User: The target is a Nudix hydrolase domain-containing protein from Actinomycetes.

Target sequence: MEPLAAEVWVIDPACTHVLLVRHRWRGWVPPGGKVEPGETPRAAASRELVEETGVWAELLPVPAAVSVRSYRADWSPTLGLSYAAIVDRDVPLDGQSGQPPRWFDLGEEWESVFPEDRGRIRAHVRRLAAGRSGAAC

Starting nanobody, numbered sequentially along the chain: QLQLVESGGGLVQPGGSLRLSCEASGFTFSDDMTYWYRQAPGKQRELVAFIFFDDFTRYADSVKGRFTISRDNAKNTVYLQMNSLRPEDTAIYYCAKQVMINGIAFAYWGKGTPVTVSS

Computed backbone of the complex, before any changes:
């Protein structure tokens, strides 16, 4: 099965914040988009991260999550891969027109058509913190 | 050790030009993303332009068509050519580079070079 979407959960080193972009229909969502022909999901995630936020970062080796969900009420469900990256909050940001990036505290709620994202990201952060070999968190 | 040294700032009349330089040393990472930001007195720091390692570039709307970012890899230097300067371009101009340290992306900022546009 070929994933049709890829996104990045961008977490600060203290594991307290996530970087989101504003989507006109979806609210605040992780940076991401469709995987293009001839592109791996990992490459798509990195490309979308730069395009939507101006941030370049190495993605963690293992995807943080997999989901099947509709990105519009009238669309078929799409397979999506969520990667993670650790980025200091002082890294410069530049959003695309209509999608300004913003750091959100993981303890705060944000407007989104995917309200489960906060819980998914928090669970991943807890897994990173439980790992004894990780430098972040 | 990492160093970013900005130069080329100064006083210039409206309509004039300046070329800023950001010379980098000690950076050993393969991915090279360099930003120019500016900060006017009493204002938030704002992006001016960036250049990615594959020469993908982005510009703030306020400078499109007037400013050009470029790089010379042989000199480890990124330039900002600023043409048709206006008083509202007056600011301290900072370069920044991303680095990866132990899997974490950080920004390293220069000290800035002041630009004043006035008659």
């Amino acid at each position: 099965m070929e994933p049709l979407a890829a996104e990045v959960w961008v977490i600060d080193p203290a594991c307290t914040h996530v970087l989101l972009v504003r989507h006109r229909w979806r609210g605040w969502v992780p940076p991401g988009g469709k995987v293009e022909p001839g592109e791996t999901p990992r490459a798509a995630a990195s490309r979308e991260l730069v395009e939507e936020t101006g941030v370049w970062a190495e993605l963690l080796p293992v995807p943080a999550a997999v989901s099947v969900r509709s990105y519009r009420a009238d669309w078929s469900p799409t397979l999506g891969l969520s990667y993670a990256a650790i980025v200091d909050r002082d890294v410069p940001l530049d959003g695309q027109s209509g999608q300004p990036p913003r750091w959100f505290d993981l303890g705060e709620e944000w407007e989104s058509v995917f309200p489960e994202d906060r819980g998914r990201i928090r669970a991943h952060v807890r897994r990173l913190a439980a790992g004894r070999s990780g430098a972040a968190c | 050790q990492l160093q970013l040294v900005e130069s080329g700032g100064g006083l210039v009349q409206p309509g004039g030009s300046l070329r800023l330089s950001c010379e980098a040393s000690g950076f050993t990472f393969s991915d090279d993303m360099t930003y120019w930001y500016r900060q006017a007195p009493g204002k938030q720091r704002e992006l001016v332009a960036f250049i990615f390692f594959d020469d993908f570039t982005r510009y703030a709307d306020s400078v499109k068509g007037r400013f050009t970012i470029s790089r010379d890899n042989a000199k480890n230097t990124v330039y900002l050519q600023m043409n048709s300067l206006r008083p509202e371009d007056t600011a301290i101009y900072y370069c920044a580079k991303q680095v990866m340290i132990n899997g974490i992306a950080f920004a390293y900022w220069g000290k800035g070079t002041p630009v004043t546009v006035s008659s």

Advisor: All structures and binding effects here come from computation, not experiment.

User: What do F52L in CDR2 and A105P in CDR3 do in the first trial?

Advisor: Predicted affinity falls sharply, so the starting design remains the incumbent. Binder Phe52 rests against target Val50 and Trp56, while Ala105 forms backbone hydrogen bonds with target Ile86 and Asp88. The variant has no reliable placement. Proline lacks a backbone NH and could disrupt that pairing, but neither mutation is isolated here.

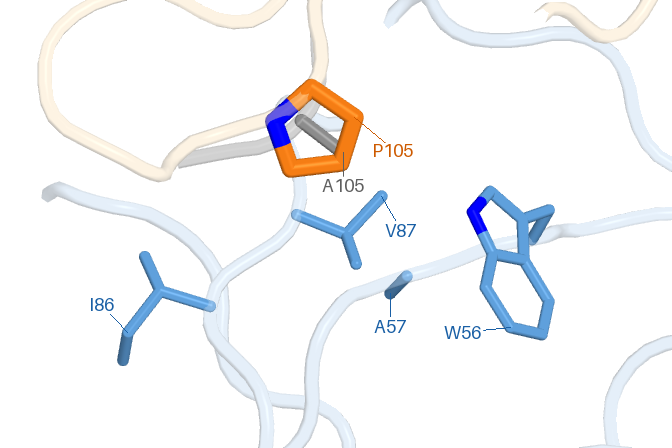
A105P near target Trp56, Ala57, Ile86 and Val87, with the old side chain gray, the new one orange and target residues blue. The close-ups each come from a single predicted structure, whose polar contacts are dashed; some don't hold up in repeat predictions, and the text doesn't count them.

User: What if F52L comes with M33P in CDR1?

Advisor: This pair underperforms in silico and is dropped. Binder Met33 lies against target Gly54 and Trp56, whereas proline only grazes Trp56. Binder Leu52 keeps neither of phenylalanine's contacts. Shrinking both side chains may leave this hydrophobic patch poorly covered.

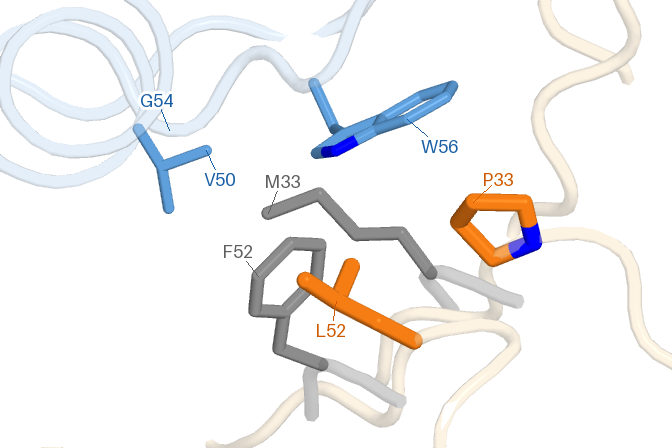
M33P and F52L beside target Val50, Gly54 and Trp56.

User: And M33G alone?

Advisor: It is expected to be a much weaker binder, and the incumbent stands. No dependable complex emerges. Glycine removes the side chain that meets target Gly54 and Trp56 and makes the backbone more flexible, either of which could account for the loss.

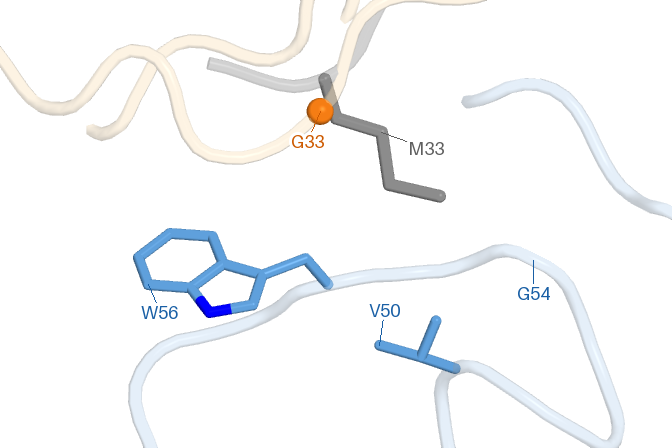
M33G near target Val50, Gly54 and Trp56.

User: How about Y35M in CDR1 with A105T?

Advisor: Predicted affinity rises, making this the incumbent. Binder Thr105 keeps alanine's backbone bonds and its contact with target Val87, and adds a hydrogen bond to the backbone of target Trp56. Binder Met35 still touches target Pro92 but gives up tyrosine's bond to the target Gly54 backbone, which binder Gln98 now engages. Elsewhere, binder Arg58 trades a backbone bond to target Glu51 for a salt bridge, and binder Tyr37 loses its bond to target Leu93. Threonine's hydroxyl plausibly helps, though the gain belongs to the pair.

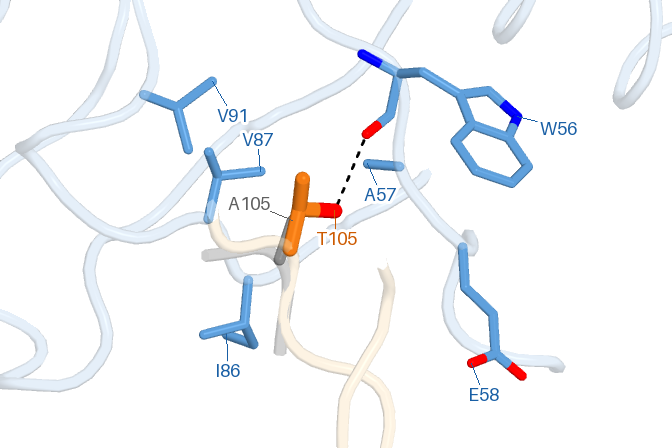
A105T among target Trp56, Ala57, Ile86 and Val87.

User: What does T105I do at that same position?

Advisor: It is predicted to be severely damaging, so threonine stays. The variant cannot be placed with confidence. Isoleucine is branched like threonine, but is larger and has no hydroxyl for the target Trp56 backbone. Since alanine also fits without a hydroxyl, crowding seems the likelier problem.

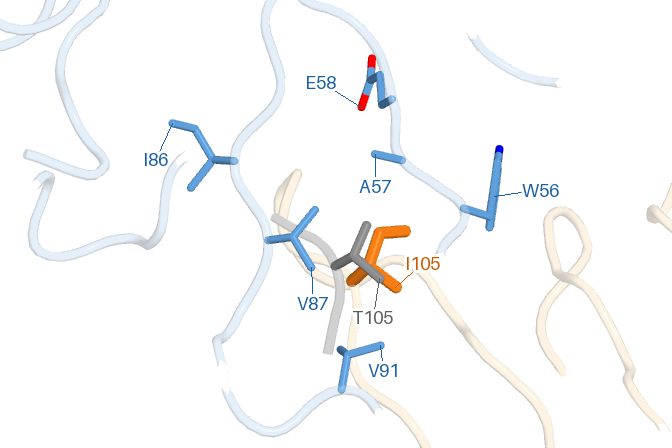
T105I near target Trp56, Ala57, Ile86 and Val87.

User: What comes of R58L in CDR2 with I104F in CDR3?

Advisor: Predicted affinity decreases greatly, and both are discarded. In the incumbent, binder Arg58 forms a salt bridge with target Glu51, and Ile104 leans on target Ile86. Leucine cannot supply that charge, and phenylalanine may be too bulky, but with no trustworthy model of the complex the cause stays open.

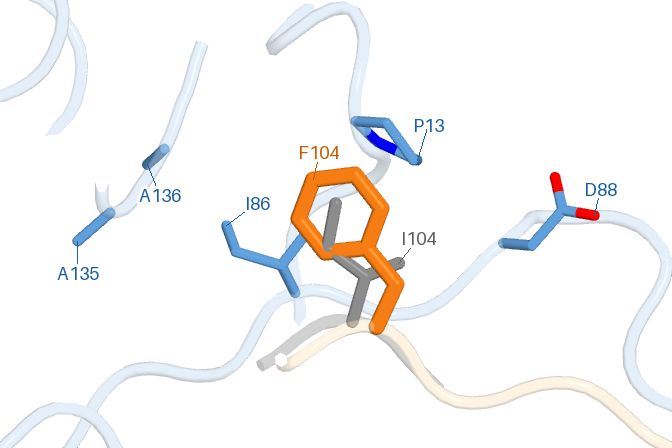
I104F beside target Pro13, Ile86 and Asp88.

User: Suppose M33G is combined with T105P?

Advisor: The combination badly underperforms in silico, leaving the incumbent in place. It has no convincing bound arrangement. Both mutations remove groups that engage target Trp56: methionine's hydrophobic side chain and threonine's hydroxyl. Proline may also disturb the backbone pairing with target Ile86 and Asp88.

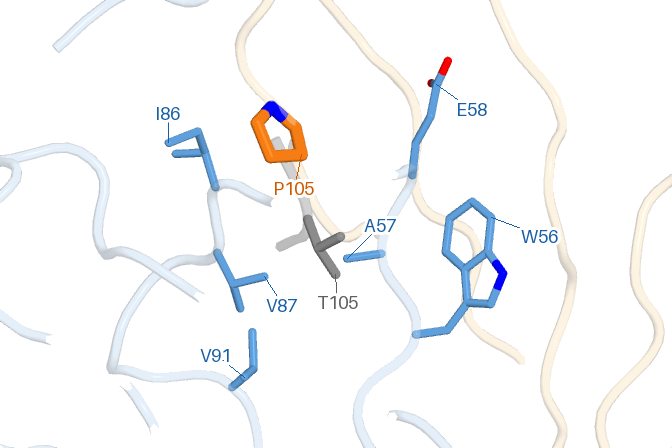
T105P near target Trp56, Ala57, Ile86 and Val87.

User: What about M100L and I104V, both in CDR3?

Advisor: This design is expected to be a stronger binder and becomes the incumbent. Binder Met100 touches target Trp56, Ala57 and Glu58, and leucine keeps Trp56 and Glu58. Binder Val104 meets target Ile86 just as isoleucine does. More compact, less flexible side chains may settle more easily here, but the contacts alone do not explain the gain.

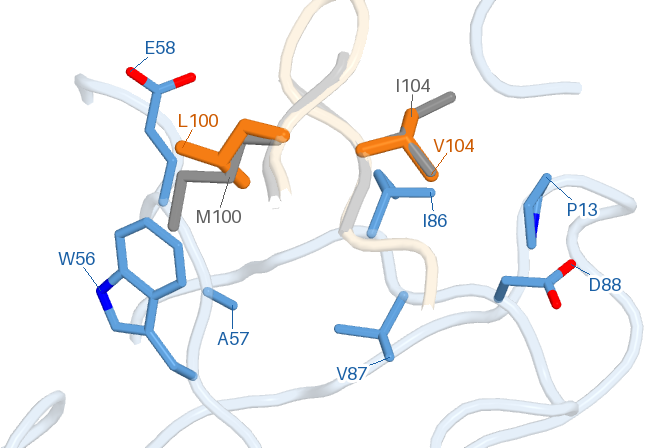
M100L and I104V with target Trp56, Ala57, Glu58 and Ile86.

User: Does F56Y in the binder's CDR2 change anything?

Advisor: Predicted affinity is about the same, and the mutation is not kept. Neither ring makes a lasting contact with the target, so the added hydroxyl apparently has no partner there.

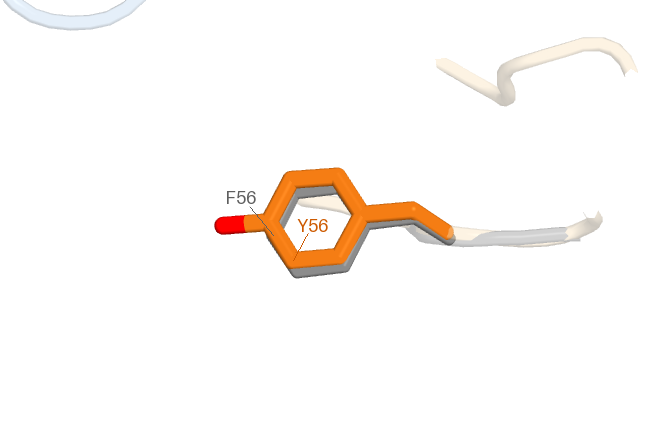
F56Y, with no target residue close enough to be drawn.

User: How do D32G and M33P fare together in CDR1?

Advisor: They are predicted to be tolerated, with no clear gain, so the incumbent holds. Binder position 32 only brushes target Trp56 either way, and Pro33 keeps methionine's contact with it. Binder Phe50 and Phe56 gain contacts, while binder Tyr37 loses target Asp94 and binder Phe53 loses Trp56. These shifts may cancel. Unlike glycine, proline still offers a hydrophobic surface, although its fit seems to depend on the surrounding sequence.

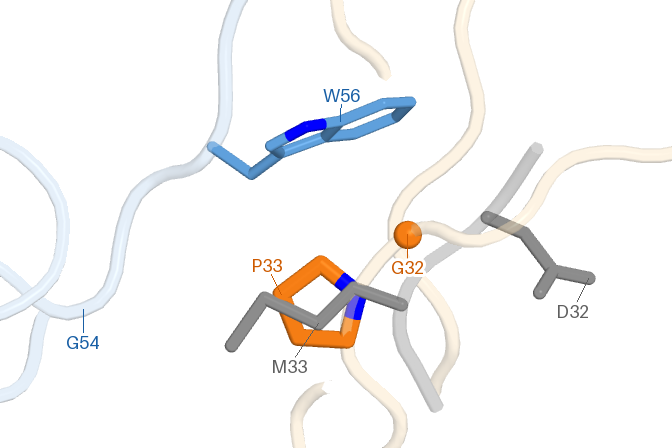
D32G and M33P beside target Gly54 and Trp56.

User: What happens with Q98L and T105P in CDR3?

Advisor: Predicted affinity falls steeply, and neither is carried forward. Binder Gln98 hydrogen-bonds to the backbone of target Gly54 and Trp56, and Thr105 also bonds to that of Trp56. Neither replacement side chain can do so, which may be why no reliable complex is found.

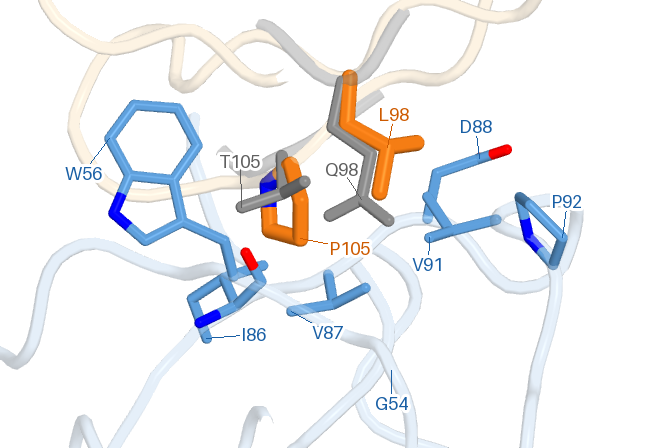
Q98L and T105P, laid onto the earlier design's pose, near target Gly54, Trp56, Ile86 and Asp88.

User: What does F52L do by itself on the incumbent?

Advisor: It is predicted to be advantageous and is adopted. Binder Phe52 touches target Val50 and Trp56, while leucine touches only Trp56, so the contacts offer no obvious reason. The earlier losses involving F52L may therefore reflect the accompanying prolines or the different background.

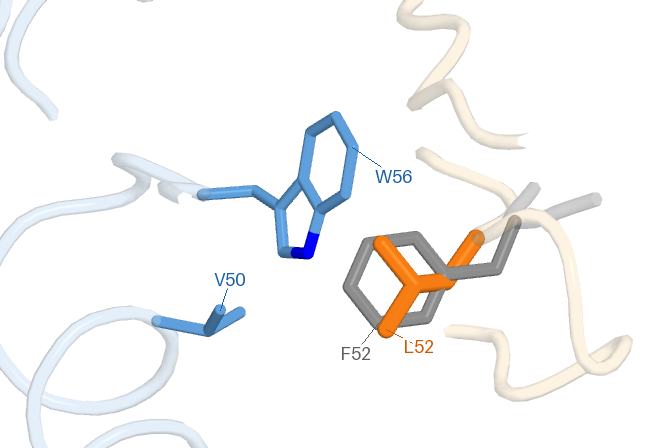
F52L beside target Val50 and Trp56.

User: And a trial of N102R with V104I in CDR3?

Advisor: Predicted affinity hardly moves, so the incumbent is retained. Binder Asn102 only skims target Ala135, and arginine finds no steady partner. At binder position 104, isoleucine keeps target Ile86 and exchanges Val87 for Pro13. Either aliphatic side chain seems to suit this hydrophobic spot.

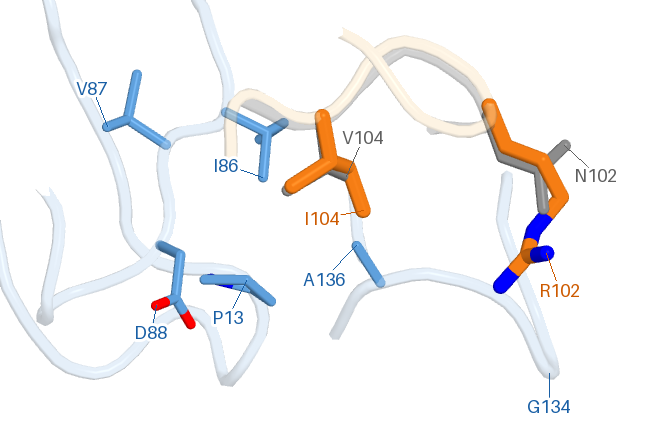
N102R and V104I near target Pro13, Ile86, Val87 and Ala136.

User: What if M35Y and L100M restore two starting residues?

Advisor: The result is expected to be a far weaker binder and is set aside. Binder Tyr35 regains its bond to the target Gly54 backbone, but Met100 touches only target Glu58, losing leucine's contact with Trp56. Binder Thr105 also loses its bond to Trp56, and binder Tyr37 its hold on target Asp94. Although binder Arg58 gains polar contacts, the pair seems to shift the interface unfavorably, and neither mutation can be blamed alone.

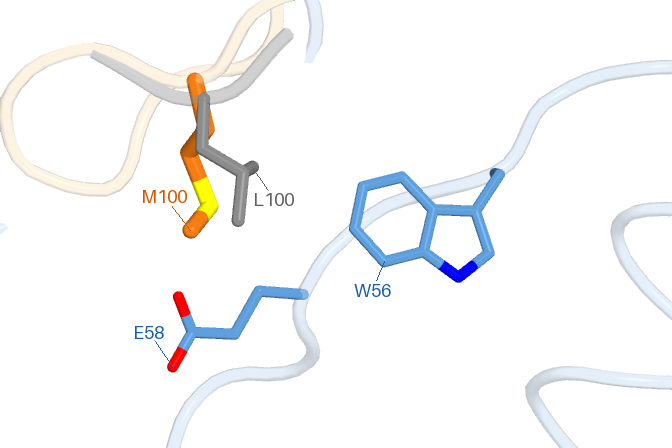
L100M beside target Trp56 and Glu58.

User: How does Q98Y compare?

Advisor: Predicted affinity decreases, so glutamine stays. Tyrosine keeps the bond to the target Gly54 backbone, swaps the one to Trp56 for one to Pro92, and lies against target Val55, Trp56 and Val91. Binder Arg58 and Val104 gain contacts, but binder Asp31 leaves target Trp56 and binder Tyr37 leaves target Asp94. The larger ring may make its own contacts at the expense of the surrounding fit.

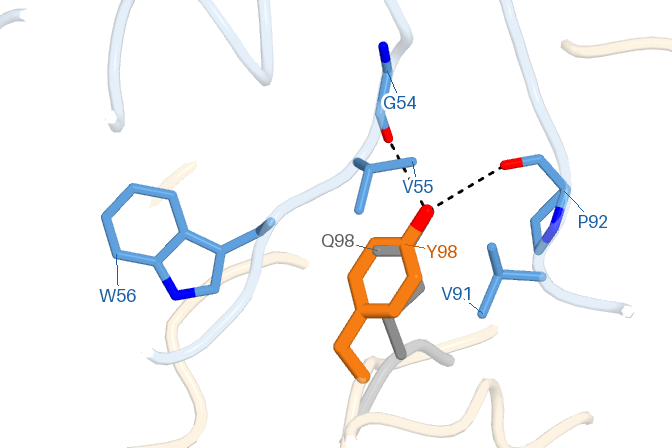
Q98Y among target Gly54, Val55, Trp56, Val91 and Pro92.

User: What about R58Y with Q98V?

Advisor: These are predicted to be highly damaging, and the incumbent is unchanged. No credible bound structure results. Tyrosine removes the binder's positive charge beside target Glu51, and valine cannot reproduce glutamine's bonds to the backbone of target Gly54 and Trp56. Either loss could contribute.

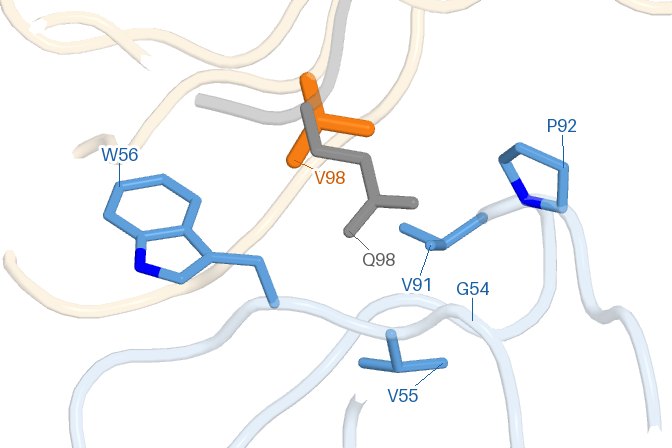
Q98V near target Gly54, Val55, Trp56, Val91 and Pro92.

User: Which design is best overall?

Advisor: The one carrying Y35M, F52L, M100L, I104V and A105T. It far outperforms the start in silico, and its interface is modelled with confidence.

Final sequence: QLQLVESGGGLVQPGGSLRLSCEASGFTFSDDMTMWYRQAPGKQRELVAFILFDDFTRYADSVKGRFTISRDNAKNTVYLQMNSLRPEDTAIYYCAKQVLINGVTFAYWGKGTPVTVSS

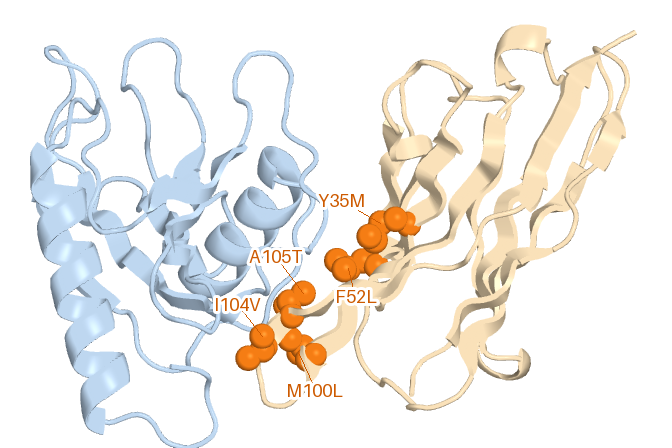
The whole final complex, with the target pale blue, the binder pale orange and the side chains that differ from the start as orange spheres.

User: What does this target want from a binder?

Advisor: The predictions favor hydrophobic cover around target Trp56, combined with hydrogen bonds to the target's exposed backbone. Binder Met33, Leu52, Phe53 and Leu100 supply much of the cover. Glutamine at binder position 98 reaches the backbone of target Gly54 and Trp56. Binder position 105 needs to be small and able to pair its backbone with target Ile86 and Asp88, with threonine adding a further bond.

Around that core, the models favor valine or isoleucine at binder position 104 against target Ile86, binder Met35 against target Pro92, binder Tyr37 bonded to target Asp94, and binder Arg58 near target Glu51. These preferences rest on contacts or paired mutations.

The clearest things to avoid in the binder are glycine at 33, isoleucine at 105 and, less severely, tyrosine at 98, each of which lowers predicted affinity alone. Proline at 105, aliphatic residues at 98, phenylalanine at 104 and loss of Arg58 also look unfavorable, though each appears only alongside another mutation.